Side-chain swaps in a minibinder against a copper-binding protein from Pseudomonadota

A surface that mixes flexible methionines, glycines and charged side chains poses a compound chemical problem: a binder must cover nonpolar atoms without stranding polar groups away from water. The site on this copper-binding protein from Pseudomonadota was such a surface, made of strands and loops, and the binder facing it had three helices. Nothing was measured in a laboratory; every structure and effect was a computational prediction.

Target sequence: MKHLVLRTAAAAAFALFLQPVIAMDHSSHTAAPAKAASQPLSEGTVRRLDRAAGSITISHGPIENLGMGAMTMTFTFKKGVVPASVKDGDKLSFRAEEKGGQYSVVRVEAVK

Starting binder sequence: SEYERYFRIFWRLLREAKRRGVRPFIRAFARFVRAYQAYVARPSGEARAEVDAILDNAIAMAQYYFPDETRGANL

A model of the two together, with the target as the first chain:
């Protein structure tokens, strides 16, 4: 039941109730760096590129280093990672990484 | 709030996600929880936009890994 009694105190209590979900994320601390060095890049098609926000929505195939199947997701990227030539509709080869449930493109190799 | 509806749906999926080892969903849900907690602590338009973007990714994960369950929940 949604109540306008959701003041800071009520919202804080609900947020504390969610702490076990955060604890389940501990397995992301597994020390194994992925099988290193030259894992294949992932492939996808750019659905939306928002350079001002630093976000890119990609309809991608499997992302093996993250154990993800094919889906459409939005990734963040730092300045300089996505070449200026990349546009909506382009195909990319890219490296994605995950940290604490946040997904980033850290490298772009091919634009088709 | 609409966020509470999504928390209830994702919470129900969590047992199955643990059983099947669907780590991408578990991580996405945990990220949503953290973003929501941050928004509640310091409400702002930027924090709201962040929660919503993270929620969209969590929904995509849920629909991909749990298609029958999310269809039944009208997600």
């Amino acid at each position: 039941m949604k109540h306008l009694v959701l003041r800071t105190a009520a919202a804080a209590a609900f947020a504390l109730f969610l702490q076990p979900v955060i604890a389940m994320d501990h397995s992301s601390h597994t020390a194994a760096p992925a099988k290193a060095a030259s894992q294949p890049l992932s492939e996808g098609t750019v659905r939306r590129l928002d350079r001002a926000a630093g976000s890119i929505t990609i309809s991608h195939g499997p992302i093996e280093n993250l154990g993800m199947g094919a889906m459409t997701m939005t990734f963040t990227f730092k300045k300089g990672v996505v070449p200026a030539s990349v546009k909506d509709g382009d195909k990319l080869s890219f490296r994605a990484e995950e940290k604490g449930g946040q997904y980033s493109v850290v490298r772009v190799e091919a634009v088709k | 709030s609409e966020y509470e509806r999504y928390f209830r749906i994702f919470w129900r999926l969590l047992r199955e996600a643990k059983r099947r080892g669907v780590r991408p969903f578990i991580r996405a849900f945990a990220r949503f929880v953290r973003a929501y907690q941050a928004y509640v602590a310091r409400p702002s338009g930027e924090a709201r936009a962040e929660v919503d973007a993270i929620l969209d990714n969590a929904i995509a994960m849920a629909q991909y890994y749990f298609p029958d369950e999310t269809r039944g929940a009208n997600l």

Each mutant was made from, and compared with, the best design so far, called the reference.

1. After swaps of S to M at position 1 and Y to E at position 65, the binder was predicted to bind more loosely. S1, in a loop, had made no lasting contact, whereas Y65 in helix 3 had hydrogen-bonded to the backbone of target G67. The mutant could not be placed reliably on the target. Loss of that bond was a plausible cause, although the swaps were not separated.

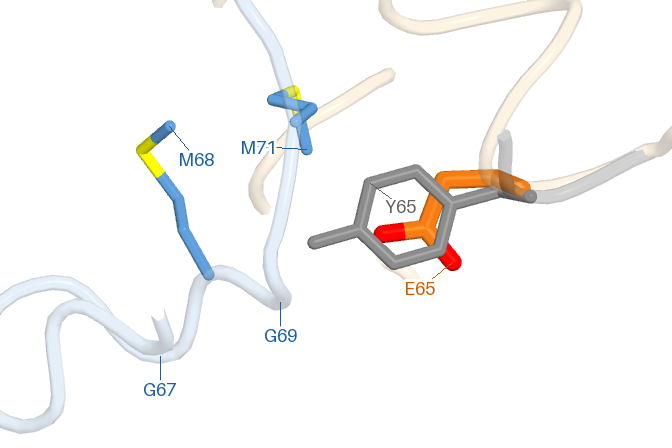
Y to E at position 65, overlaid on the reference pose, with the old side chain gray, the new one orange and target G67, M68, G69 and M71 blue. These views use one predicted model apiece and draw its polar contacts as dashes; a bond that most other predictions lack is treated as absent in the text.

2. With M to Q installed at position 61, the mutant was expected to prove an inferior binder. M61 in helix 3 had nestled against target M68, M71, M73 and Y103, and no dependable pose emerged with glutamine. Because the two side chains are similar in length, the likely fault was a polar amide in a nonpolar patch.

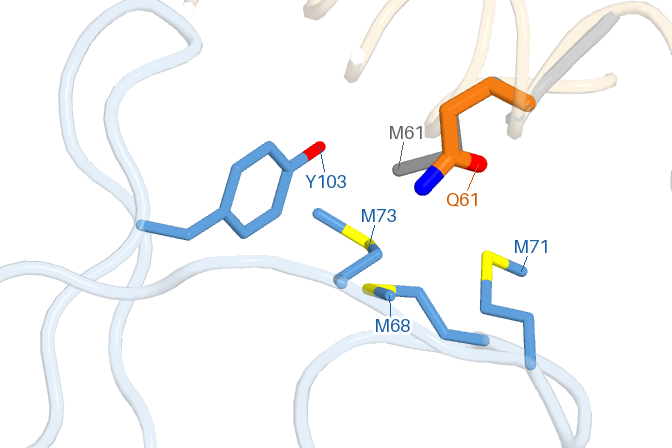
M to Q at position 61, overlaid on the reference pose beside target M68, M71, M73 and Y103.

3. With Y to N at position 36 and Y to R at position 65, the modelled association seemed to deteriorate. Y36 in helix 2 had only grazed target F14, and Y65 had bonded to the target G67 backbone. The mutant's placement was uncertain. Both mutants lacking Y65 had thus fared worse, but each carried another swap that could have been responsible.

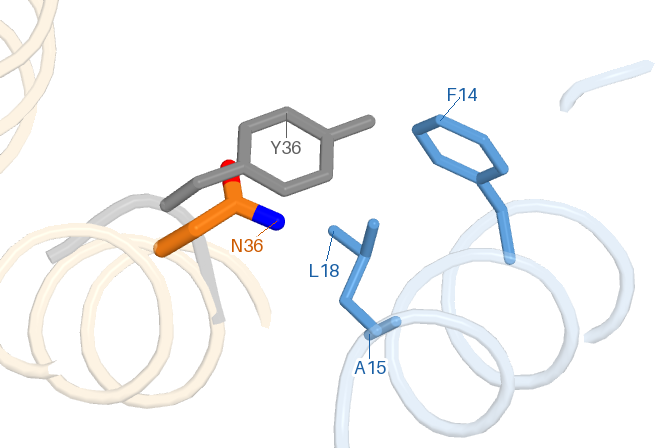
Y to N at position 36, overlaid on the reference pose beside target F14, A15 and L18.

4. The mutant with Y to F at position 64 behaved, in prediction, about like the reference. Y64 in helix 3 had rested on target G69 and M71; phenylalanine kept those contacts and added target A70. The hydroxyl therefore appeared dispensable as long as the ring remained. The starting design stayed the reference.

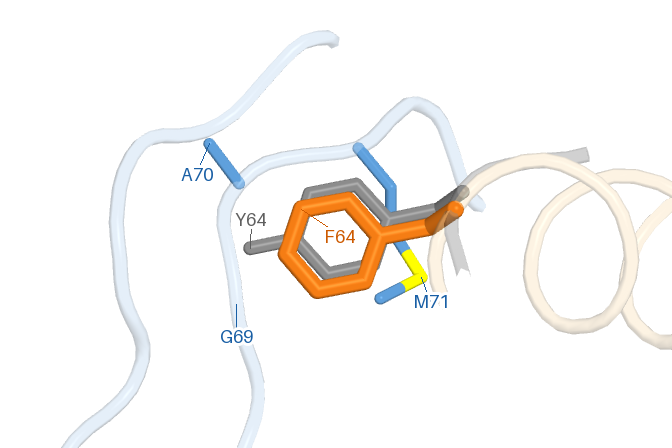
Y to F at position 64, with target G69, A70 and M71.

5. After E to D at position 2 and W to Y at position 11, both in helix 1, the binder was predicted to bind more tightly. Neither acid at position 2 engaged the target steadily, and Y11 lay against target V21 as W11 had. Elsewhere, binder M61 lost its contact with target M71. These contacts did not explain the gain. Both swaps were carried forward.

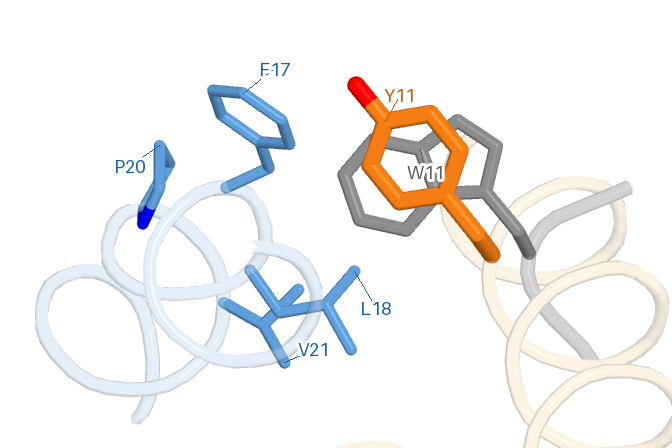
W to Y at position 11, with target F17, L18, P20 and V21.

6. With I to K at position 26 and N to D at position 57 installed, a far inferior binder was expected. I26 in helix 2 had brushed target M24, while N57 in helix 3 had leaned on target M73 and hydrogen-bonded to the target T74 backbone. No reliable complex emerged. Either new charge might have been costly to bury, and aspartate also lacks the hydrogen-bond donor of the asparagine side chain.

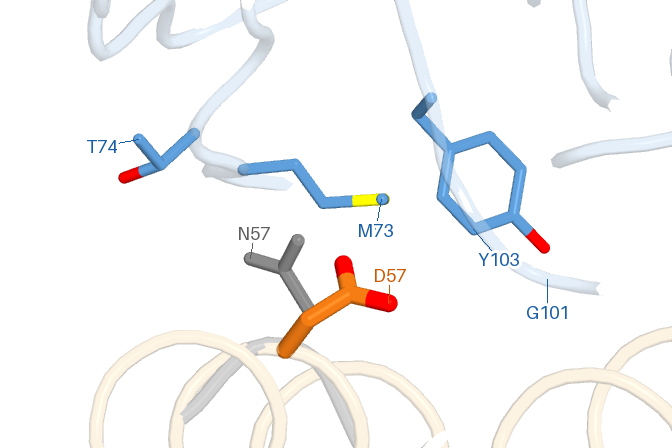
N to D at position 57, overlaid on the reference pose beside target M73, T74, G101 and Y103.

7. With F to V at position 29 and Y to R at position 64, the computed association seemed to deteriorate sharply. F29 in helix 2 had covered target V21, and Y64 had covered target G69 and M71. The mutant's contacts could not be assigned. Replacing these rings with a smaller side chain and a charged one probably spoiled the packing, though the share of each was unknown.

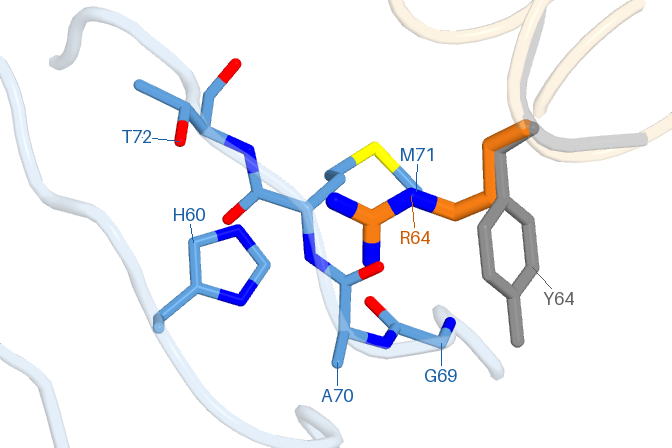
Y to R at position 64, overlaid on the reference pose beside target H60, G69, A70, M71 and T72.

8. The mutant with Y to A at position 64 was modelled as a severely compromised binder. It had no well-defined pose, and a methyl group could hardly have spanned target G69 and M71 as tyrosine had. Together with the tolerance of phenylalanine, this suggested a need for a broad ring, which can lie flat on a glycine backbone and against methionine.

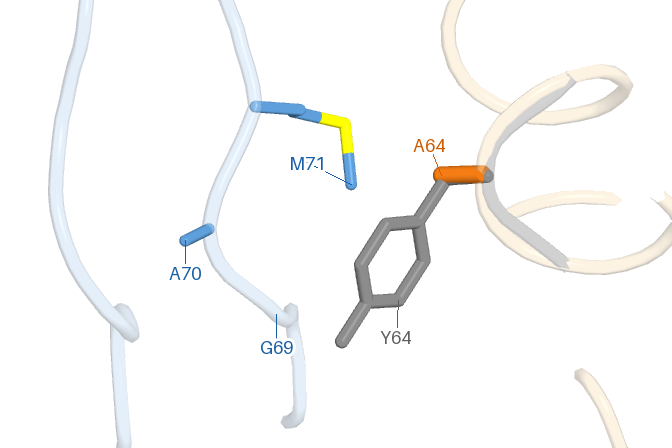
Y to A at position 64, overlaid on the reference pose beside target G69, A70 and M71.

9. After N to P at position 57, the binder was predicted to bind much more loosely. The contacts of N57 with target M73 and T74 gave way to an uncertain pose. Proline has no side-chain group for hydrogen bonding and tends to distort helices, so either a missing bond or a disturbed helix 3 could have accounted for the loss.

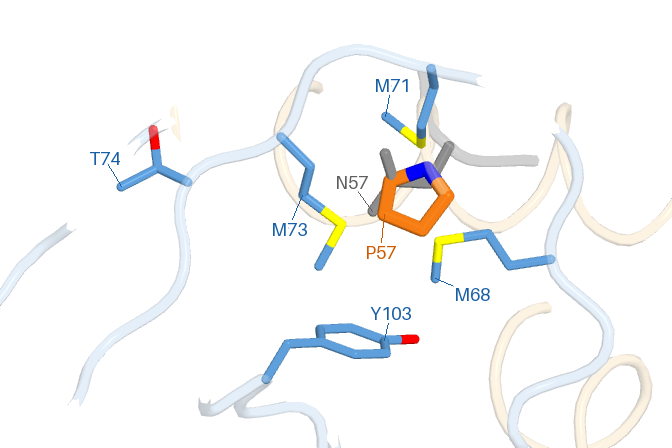
N to P at position 57, with target M68, M71, M73, T74 and Y103.

10. With E to L at position 4 and N to M at position 57 installed, the mutant was expected to prove a far poorer binder. E4 in helix 1 had lain against target F14, but no trustworthy contacts were available for either new residue. Methionine might have suited target M73, yet could not have reproduced the amide's bond to the target T74 backbone. Harm from position 4 was not excluded.

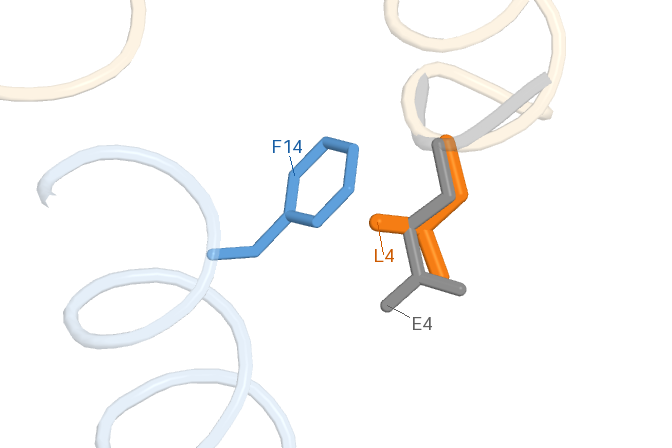
E to L at position 4, overlaid on the reference pose beside target F14.

11. With N to P at position 57 and Q to E at position 63, the predicted association seemed to deteriorate greatly. Q63 in helix 3 had formed no persistent contact, unlike N57, and the mutant found no settled position on the target. Proline alone had already caused a large loss, which the added glutamate did not rescue.

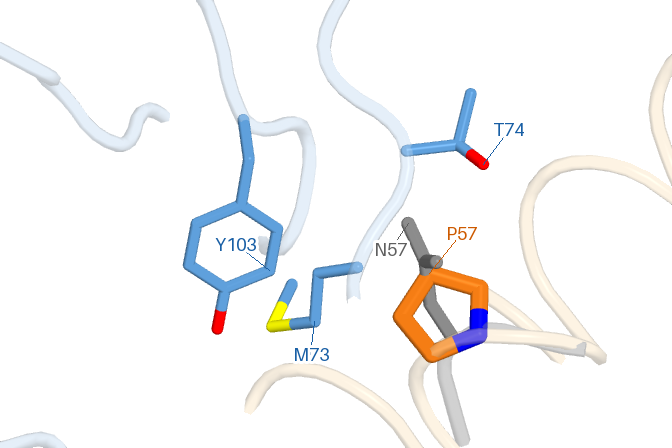
N to P at position 57, overlaid on the reference pose beside target M73, T74 and Y103.

12. The mutant with P to E at position 24 and A to R at position 30 behaved computationally as a badly compromised binder. In helix 2, P24 had touched target M68 and A30 had sat against target D25; the new arrangement was unresolved. Although arginine can pair with aspartate, it may have lacked room here, or glutamate may have been ill-suited to the methionine.

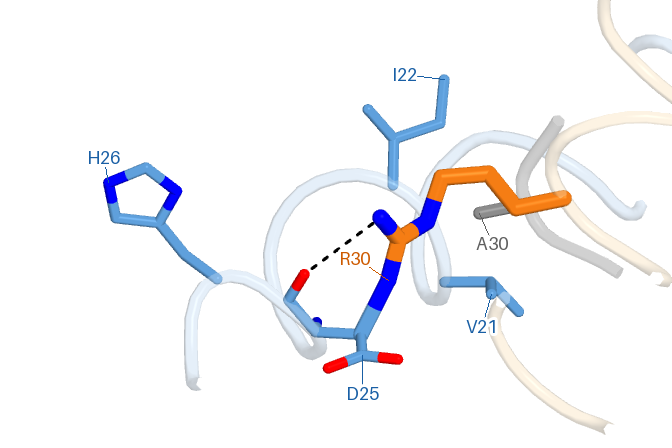
A to R at position 30, with target V21, I22, D25 and H26.

13. After A to I at position 28, the binder was predicted to bind much more tightly. A28 in helix 2 had made no lasting contact, whereas isoleucine just reached target G101 and Y103. Binder R23 gained a salt bridge to target D25, and binder R31 gained a hydrogen bond to the target G100 backbone and packing against target Q102. Meanwhile, binder K18 left target M24, and binder R34 lost its bond to the target G100 backbone. So light a touch by isoleucine hardly explained the size of the gain, which may have owed something to these rearrangements. This mutant became the reference.

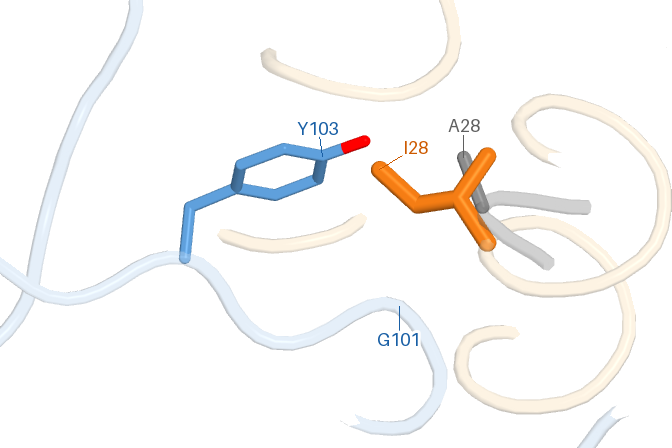
A to I at position 28, with target G101 and Y103.

14. With R to K installed at position 31 in helix 2, a roughly equivalent binder was expected. Lysine kept the packing against target G101 and Q102 but not the bond to the target G100 backbone. The pose shifted, parting binder F7 from target F14 and breaking the salt bridge from binder R23 to target D25. A long, positive side chain apparently sufficed, but the reference kept arginine.

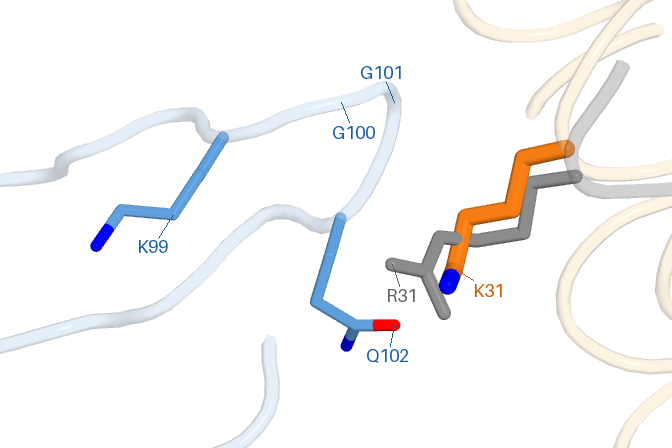
R to K at position 31, with target K99, G100, G101 and Q102.

15. With N to Y at position 57, the modelled association seemed to deteriorate severely. No credible pose was obtained, perhaps because a bulky ring could not fit where asparagine had met target M73 and T74. Every mutant altered here had fared far worse, suggesting that the site favored a compact, neutral amide able both to pack and to hydrogen-bond.

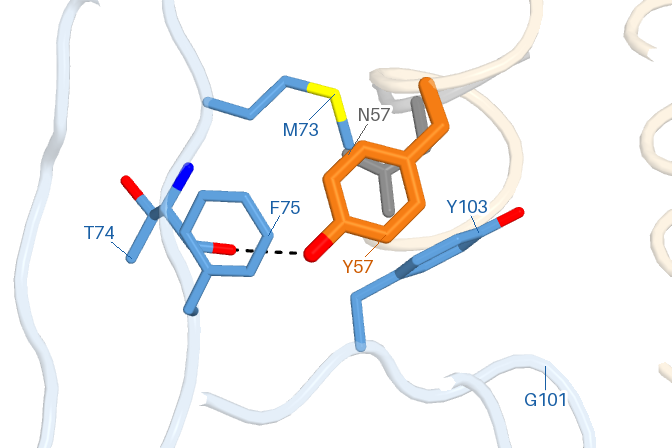
N to Y at position 57, overlaid on the reference pose beside target M73, T74, F75, G101 and Y103.

16. The mutant with A to I at position 53 behaved, in prediction, as an improved binder. A53 in helix 3 had not engaged the target steadily, but isoleucine packed against target T74, whose methyl group offers a nonpolar partner. As the pose shifted, binder I28 settled onto target G101 and Y103, binder R31 bonded to the target K99 backbone, and binder R23 lost its salt bridge to target D25. Broader packing along the strands probably outweighed that loss, and the swap was kept.

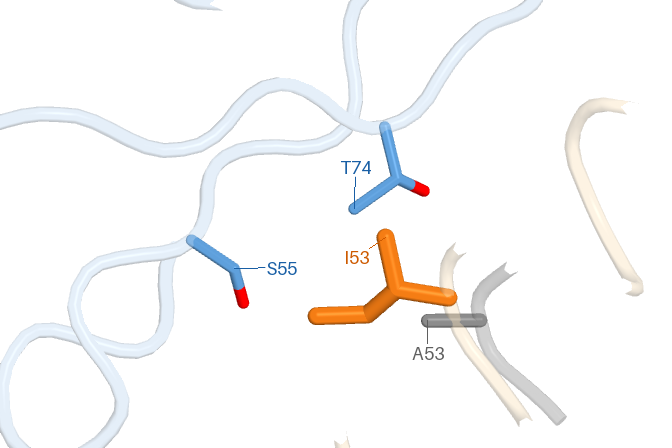
A to I at position 53, with target S55 and T74.

Mutant 16 was the best design overall and was predicted to bind far better than the start. It combined E to D at position 2, W to Y at position 11, and A to I at positions 28 and 53.

Final binder sequence: SDYERYFRIFYRLLREAKRRGVRPFIRIFARFVRAYQAYVARPSGEARAEVDIILDNAIAMAQYYFPDETRGANL

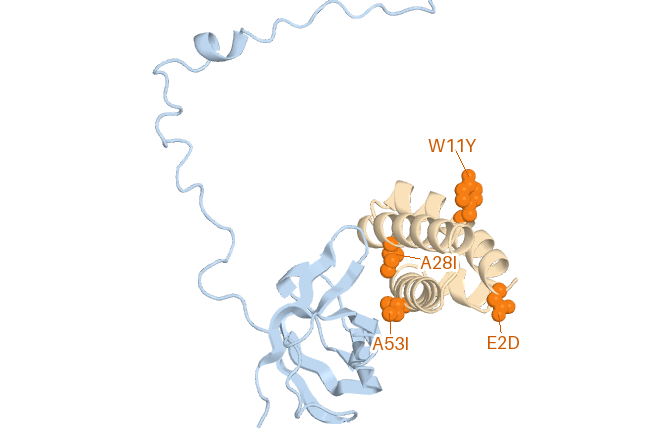
The whole final complex, with the target pale blue, the binder pale orange and the side chains that differ from the start as orange spheres.

Against this target, the predictions favored an interface carried by helices 2 and 3. In helix 3, they favored asparagine at position 57 for target M73 and the T74 backbone, nonpolar methionine at 61 for target M73 and Y103, an aromatic ring at 64 for target G69 and M71, and isoleucine at 53 for target T74. In helix 2, they favored isoleucine at 28 for target G101 and Y103, and accepted arginine or lysine at 31 along target G101 and Q102. Binder R27 formed a salt bridge with target E98 but was never varied. The predictions argued against replacing N57, making position 61 polar or trimming position 64 to alanine. Less certainly, since those swaps came in pairs, they also disfavored charges at positions 24, 26, 30, 64 and 65.